# A minibinder on the surface of YffB

The binder covers a patch of the Pseudomonadota protein YffB where a helical surface meets a pair of strands and their connecting loop. The patch offers nonpolar side chains to rest against, charged ones to pair with, and exposed backbone for hydrogen bonds.

Target sequence: MSVTLYGIKNCSTMKKAFDWCEERGIEYAFHDYQKLGVPRERLVLWCQAVGWKTLVNTKGTTYRKLSPEQQEITTQSKAVALMLEYPSLIKRPVVEAEGQLLVGFDPALFASFVK

Starting binder, 85 residues: PPSPDEMMVTQTFLQNQLTDKRSVATDGEKKEIRSLLSKYRAARKSGKASQAEIDALAQQLFDLMQKLMARKAARDAAEGEDPNQ

Predicted starting complex, target first:
Amino acid sequence: MSVTLYGIKNCSTMKKAFDWCEERGIEYAFHDYQKLGVPRERLVLWCQAVGWKTLVNTKGTTYRKLSPEQQEITTQSKAVALMLEYPSLIKRPVVEAEGQLLVGFDPALFASFVK
Amino acid sequence: PPSPDEMMVTQTFLQNQLTDKRSVATDGEKKEIRSLLSKYRAARKSGKASQAEIDALAQQLFDLMQKLMARKAARDAAEGEDPNQ
Repeated sequence: MSVTLYGIKNCSTMKKAFDWCEERGIEYAFHDYQKLGVPRERLVLWCQAVGWKTLVNTKGTTYRKLSPEQQEITTQSKAVALMLEYPSLIKRPVVEAEGQLLVGFDPALFASFVK
Repeated sequence: PPSPDEMMVTQTFLQNQLTDKRSVATDGEKKEIRSLLSKYRAARKSGKASQAEIDALAQQLFDLMQKLMARKAARDAAEGEDPNQ
């Protein structure tokens, strides 16, 4: 079984995900965007799987600080470009487990994937 | 057979069609999704299914995903929305 969590280390939501896995003895890899960069090829796959509107965090500070032009995201190509430049725009965690993808931390759904 | 990454997209997209209020899948197609996903995941877990059986199930899932993605793209274009929504 392999579980990979993608995100930014200093995030309360990420800490909840890490703690949840560790409390249950679930082995996971962590892809830290700040250390490793946002993996472009995976980001495109995620957009295909769930749609870019599901991935982009428009409710946070990073989005609100974007220029009006940047905030007008109408294509996957533009969304990907922005998420590559501003990793904080990517909703976190992104979770790859058992050949499935989850966006955000939902313990009930995550528990169903790792069983 | 579809690659592991293609199957990640396939499983995730099809699973979402089961719960999405704007799903493009018919009720019959949702039943098919549930059946194929169950068979595919069981075959991969059991260790008793042949690779040919696993590959056949993966291909059926992938073909269904491509059909529904095309249908969604056509619907979204007709509504004037981003086809990659």

Every structure and every effect on binding described here is computed, not measured.

At the start, the binder's first helix lays Asp5, Met8, Val9, Gln11 and Thr12 across the patch, while its tail reaches target Trp52, Lys53 and Gln76. Each mutant carries one binder substitution and is compared with the template, the best design so far.

## Gln11 to Arg

Q: Is Gln11 to Arg tolerated without loss of affinity?

A: Yes, and predicted affinity even improves. This first-helix residue stays against target Gln100, while its hydrogen bond moves from the backbone of target Gly99 to that of Glu98. That exchange alone does not clearly explain the gain. The mutant becomes the template.

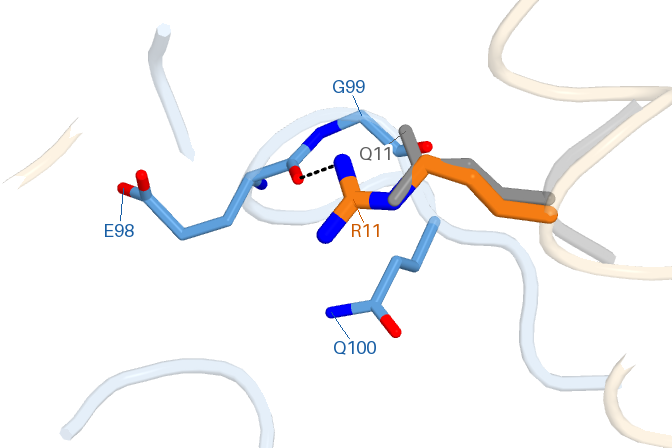
Gln11 to Arg, with the old side chain gray, the new one orange, and target Glu98, Gly99 and Gln100 blue. Only one of the repeated predictions is pictured each time, with dashes for its possible hydrogen bonds; only those that persist from model to model count as bonds in the text.

## Asn84 to Glu

Q: What's Asn84 to Glu likely to do to binding?

A: Likely nothing. In this template, the tail asparagine has no stable contact to lose, and glutamate only grazes target Trp52 and Gln76. We keep asparagine.

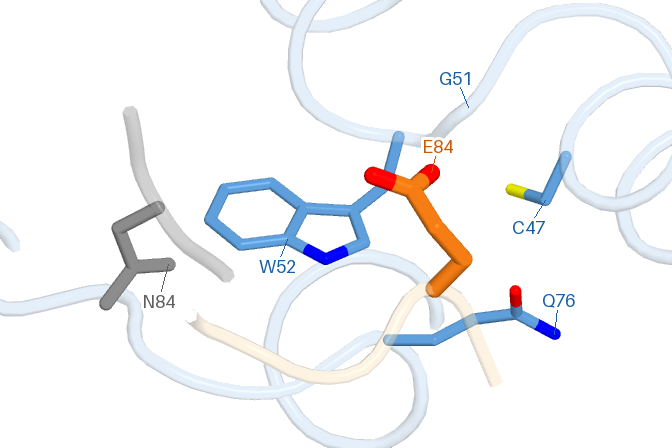
Asn84 to Glu near target Trp52 and Gln76, with the old binder overlaid on the new pose.

## Met69 to Lys

Q: If we change Met69 to Lys, do we lose affinity?

A: No, the prediction is a large gain. Methionine, in the third helix, hardly reaches target Gln48, whereas lysine donates a hydrogen bond to its backbone. The tail also engages: binder Asn84 meets target Gln76, and binder Gln85 lies against target Trp52, their backbones hydrogen-bonded. Both effects may contribute, and this mutant is our new template.

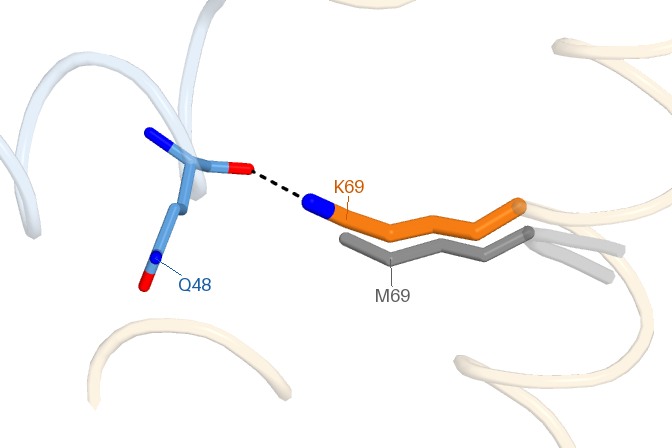
Met69 to Lys beside target Gln48.

## Asn84 to Asp

Q: If Asn84 were changed to Asp, would binding suffer?

A: Yes, modelled binding suffers. Asparagine now rests on target Gln76 and pairs its backbone with target Trp52. Aspartate touches target Lys53 instead, and binder Asp82 and Gln85 lose hydrogen bonds. The added charge may pull the tail out of place.

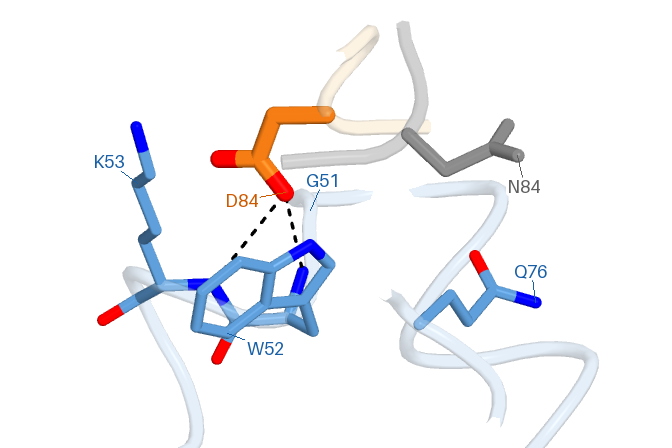
Asn84 to Asp near target Trp52, Lys53 and Gln76.

## Lys69 to His

Q: Is Lys69 to His tolerated without loss of affinity?

A: No, predicted affinity is lost. Histidine still bonds to the backbone of target Gln48, so that bond is not sufficient. Tail contacts with target Trp52, Lys53 and Gln76 disappear, suggesting that lysine's reach or charge supports the wider arrangement.

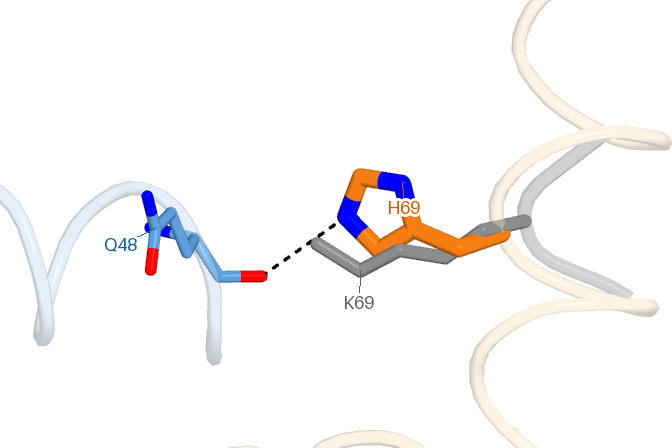
Lys69 to His beside target Gln48.

## Glu81 to Lys

Q: What's Glu81 to Lys likely to do to binding?

A: Likely very little. Reversing this tail charge breaks a salt bridge to target Lys53, which also loses a hydrogen bond from binder Gln85. Binder Asn84 may compensate, touching target Cys47 and trading its packing against target Gln76 for a hydrogen bond. The template stands.

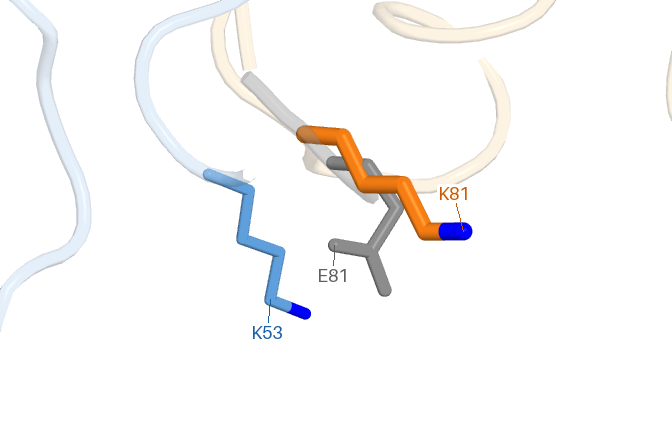
Glu81 to Lys near target Lys53.

## Glu81 to Asp

Q: If we change Glu81 to Asp, do we lose affinity?

A: Yes, computed affinity falls. The shorter acid misses target Lys53, and the tail gives up contacts with target Trp52 and Gln76. Since lysine drops the same salt bridge harmlessly, these wider losses are the likelier cause.

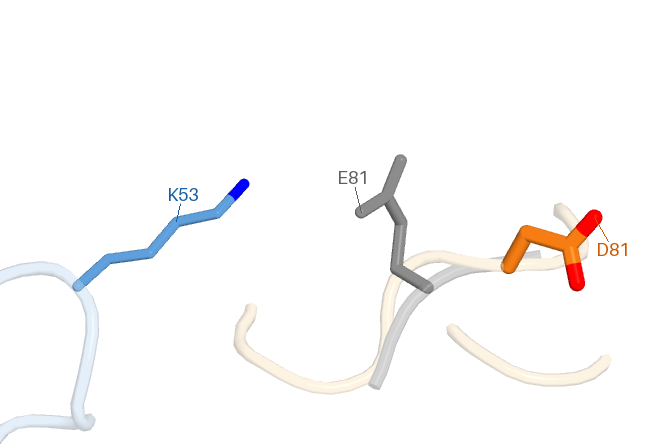
Glu81 to Asp near target Lys53.

## Asn84 to Tyr

Q: Would binding suffer with Asn84 to Tyr?

A: Yes, it is predicted to weaken. Tyrosine only brushes target Trp52, giving up asparagine's backbone bond there and its contact with target Gln76. Binder Gln85 loses its backbone pairing too, perhaps because the tail shifts to accommodate the ring.

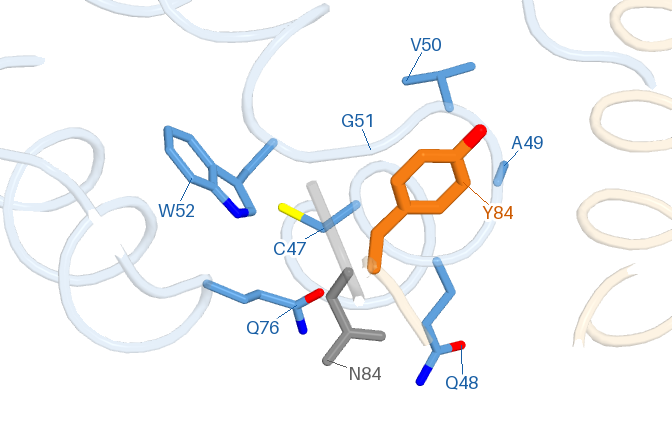
Asn84 to Tyr near target Cys47 through Trp52, and Gln76.

## Arg11 to Val

Q: Is Arg11 to Val tolerated?

A: Yes, with predicted affinity about unchanged. Valine cannot make arginine's bond to target Glu98, but it still lies against target Gln100, which gains a hydrogen bond from binder Arg41. A positive charge at position 11 thus seems dispensable, though the template retains arginine.

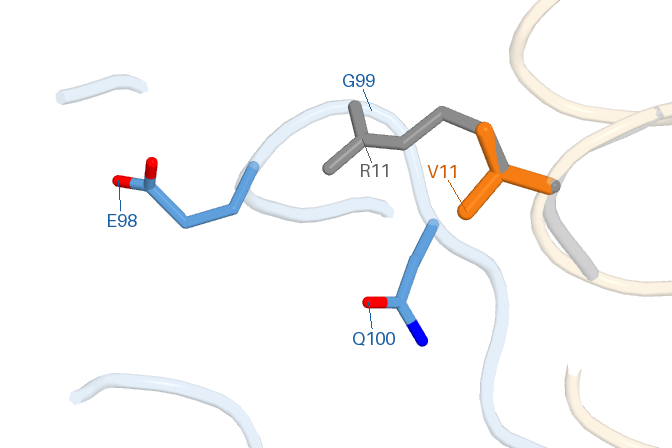
Arg11 to Val beside target Glu98, Gly99 and Gln100.

## Arg41 to Lys

Q: What should we expect from Arg41 to Lys?

A: Likely no real change in binding. From the second helix, arginine bonds to the backbone of target Ser112 and Phe113. Lysine keeps the charge and the Ser112 bond, which appears to be enough. Arginine stays.

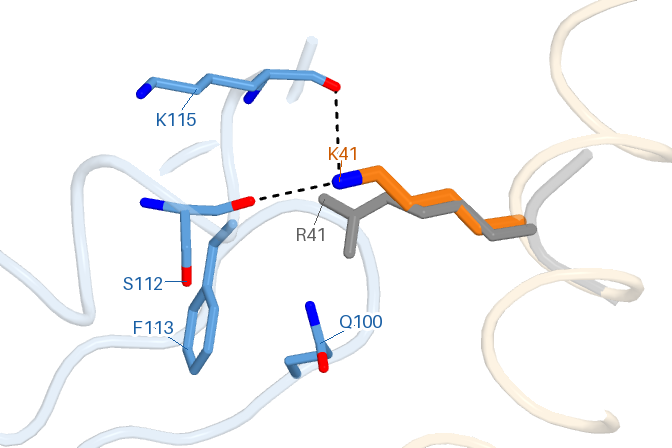
Arg41 to Lys near target Gln100, Ser112, Phe113 and Lys115.

## Gln85 to Glu

Q: If we change Gln85 to Glu, do we lose affinity?

A: Yes, modelled affinity falls. The terminal glutamine nestles against target Trp52 and Lys53, bonding to both backbones and making a further hydrogen bond to Lys53. Glutamate scarcely reaches that lysine, despite its opposite charge, and binder Asp82 and Asn84 lose contacts too. An already acidic tail may need the neutral amide here.

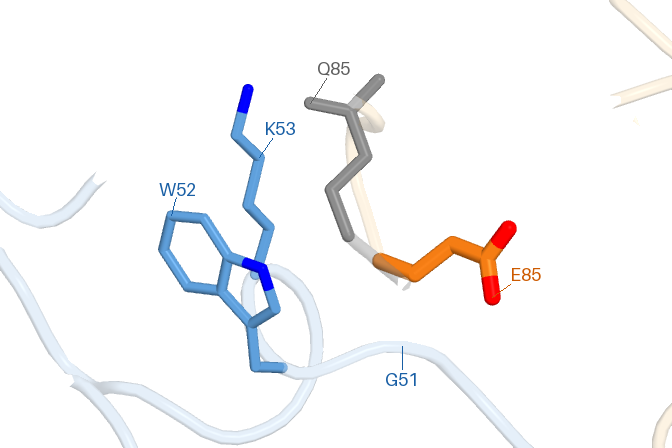
Gln85 to Glu near target Gly51, Trp52 and Lys53.

## Asp82 to Val

Q: If Asp82 were changed to Val, would binding suffer?

A: No, it is expected to hold steady. Aspartate hydrogen-bonds to target Trp52 and Gln76 and touches Thr75, while valine leans on target Trp52 and Thr74. Some neighbouring tail contacts go, but binder Pro83 and Asn84 form new bonds to target Trp52, apparently an even trade. The template keeps aspartate.

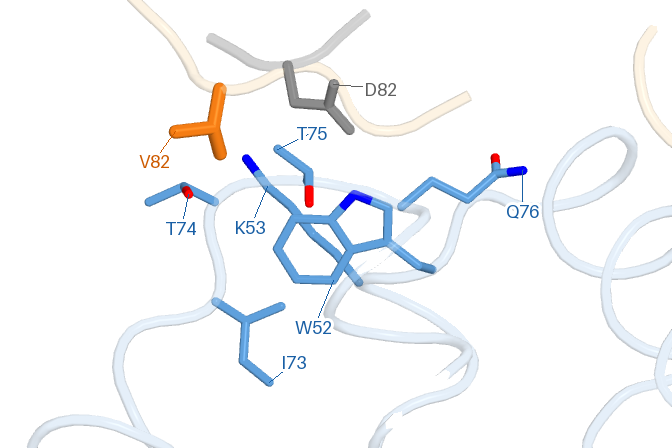
Asp82 to Val near target Trp52, Thr74, Thr75 and Gln76.

## Met8 to Gln

Q: Is Met8 to Gln tolerated without loss of affinity?

A: No, predicted affinity drops sharply. This first-helix methionine lies across target Glu96, Gly99 and Gln100. Glutamine adds hydrogen bonds to target Arg42 and Glu96, but binder Val9 leaves target Leu45 and the tail loses contacts with target Gln76. The new bonds probably cannot repay the cost of taking an amide out of water.

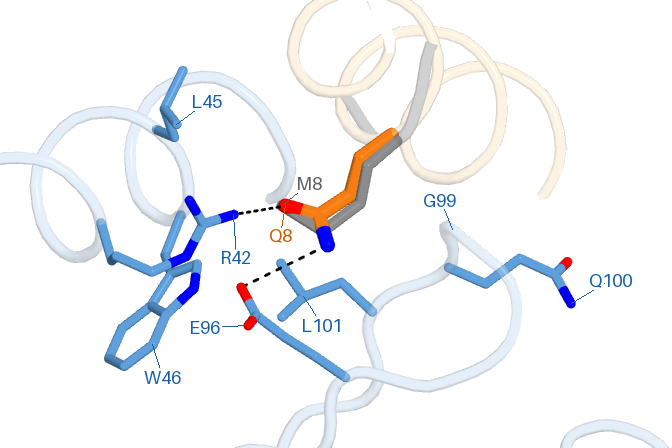
Met8 to Gln among target Arg42, Leu45, Glu96 and Gly99 through Leu101.

## Asn84 to Gln

Q: What's Asn84 to Gln likely to do to binding?

A: Likely diminish it. With one extra methylene, the residue merely skims target Gly51, Trp52 and Gln76. Its backbone bond to target Trp52 goes, as does that of binder Gln85, so length seems to matter even when the amide is kept.

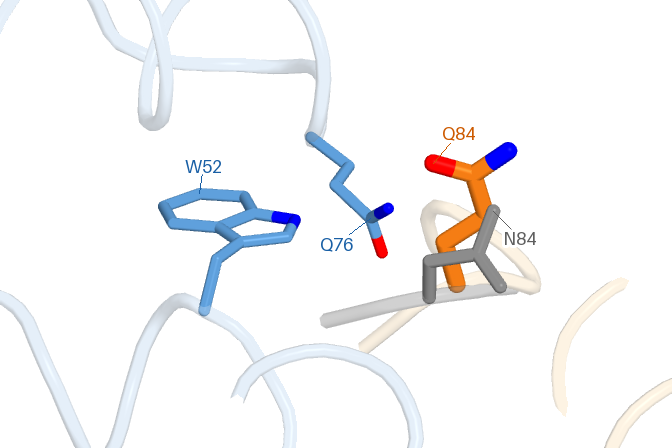
Asn84 to Gln near target Trp52 and Gln76.

## Met8 to Thr

Q: Do we lose affinity by changing Met8 to Thr?

A: Yes, computed affinity falls steeply. Of methionine's target partners, threonine keeps only Gly99, and binder Gln85 loses its backbone pairing. Together with the glutamine result, this suggests a site that needs both length and nonpolar character.

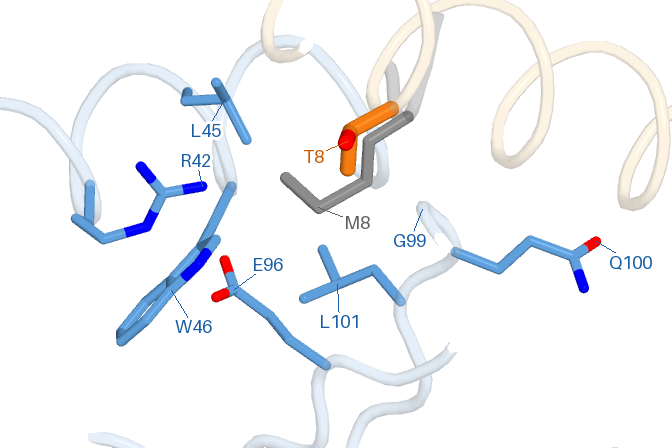
Met8 to Thr among target Arg42, Leu45, Glu96 and Gly99 through Leu101.

## Val9 to Asp

Q: If Val9 were changed to Asp, would binding suffer?

A: Yes, predicted binding suffers badly. Valine seats the first helix against target Leu45, Gln48 and Ala49. With aspartate, the binder adopts a different pose, and the new acid forms a salt bridge with the target's Lys9. The original, largely nonpolar seat presumably cannot accommodate a charge.

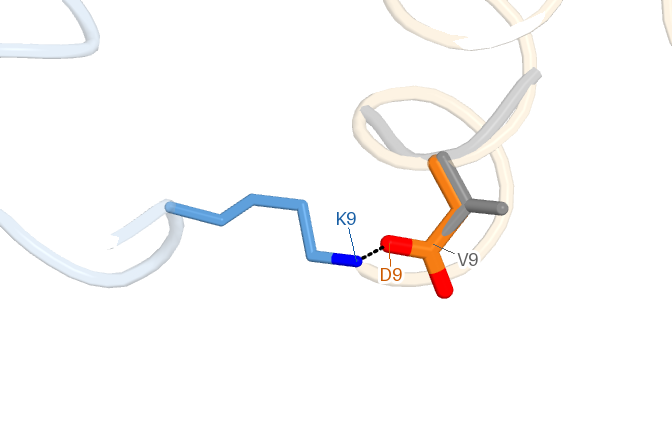
Binder Val9 to Asp beside target Lys9, with the old binder overlaid on the new pose.

## Phe13 to His

Q: Is Phe13 to His tolerated?

A: No, the predicted loss of affinity is large. This first-helix phenylalanine only grazes target Ala49, and histidine touches target Gln48 and Ala49 just as lightly. The tail loses contacts with target Trp52 and Gln76, but the local contacts do not explain so large an effect.

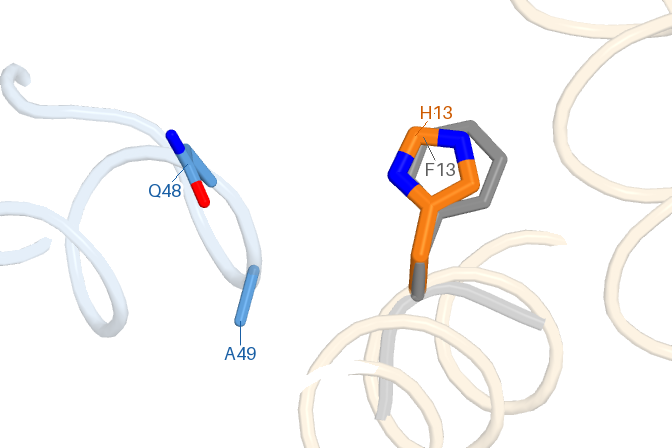
Phe13 to His near target Gln48 and Ala49.

## Asn84 to Leu

Q: What's Asn84 to Leu likely to do to binding?

A: Likely weaken it. Leucine holds neither target Trp52 nor Gln76, and binder Asp82 and Gln85 lose hydrogen bonds. With aspartate, tyrosine and glutamine also faring worse on this template, the engaged tail seems to prefer a small, neutral, polar residue.

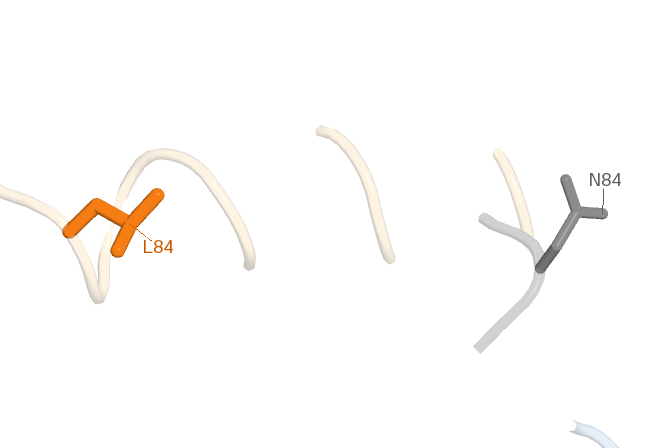
Asn84 to Leu, with the old binder overlaid on the new pose and no target residue close enough to draw.

## What YffB wants from a binder

The best design carries Gln11 to Arg and Met69 to Lys, and is predicted to bind far better than the starting binder, with a confidently modelled interface.

Final sequence: PPSPDEMMVTRTFLQNQLTDKRSVATDGEKKEIRSLLSKYRAARKSGKASQAEIDALAQQLFDLMQKLKARKAARDAAEGEDPNQ

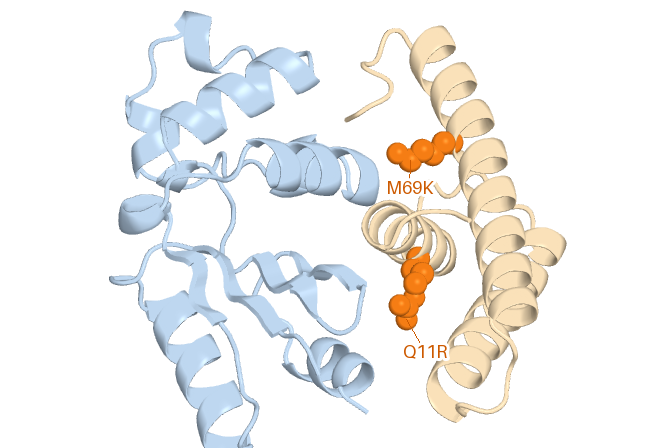
The final complex, with the target pale blue, the binder pale orange, and binder Arg11 and Lys69 as orange spheres.

The predictions favor a nonpolar face on the binder's first helix: a long Met8 over the target's strands and loop, a compact Val9 against its helix, and Phe13 alongside. Every polar replacement tried there is very costly. Binder Asp5 pairs with target Arg42, and binder Thr12 bonds to the backbone of target Leu101, though neither is tested by substitution.

Around that face, they favor long hydrogen-bond donors that reach the target's backbone: Lys69 over methionine or histidine, and either arginine or lysine at binder position 41. At position 11, valine serves about as well as arginine.

In the tail, they favor the neutral amides Asn84 and Gln85, with the binder's backbone paired against target Trp52 and Lys53. Binder position 81 accepts lysine and position 82 accepts valine, but avoid shortening Glu81 to aspartate, enlarging Asn84 or making it nonpolar, and turning either amide into its acid once the tail is engaged.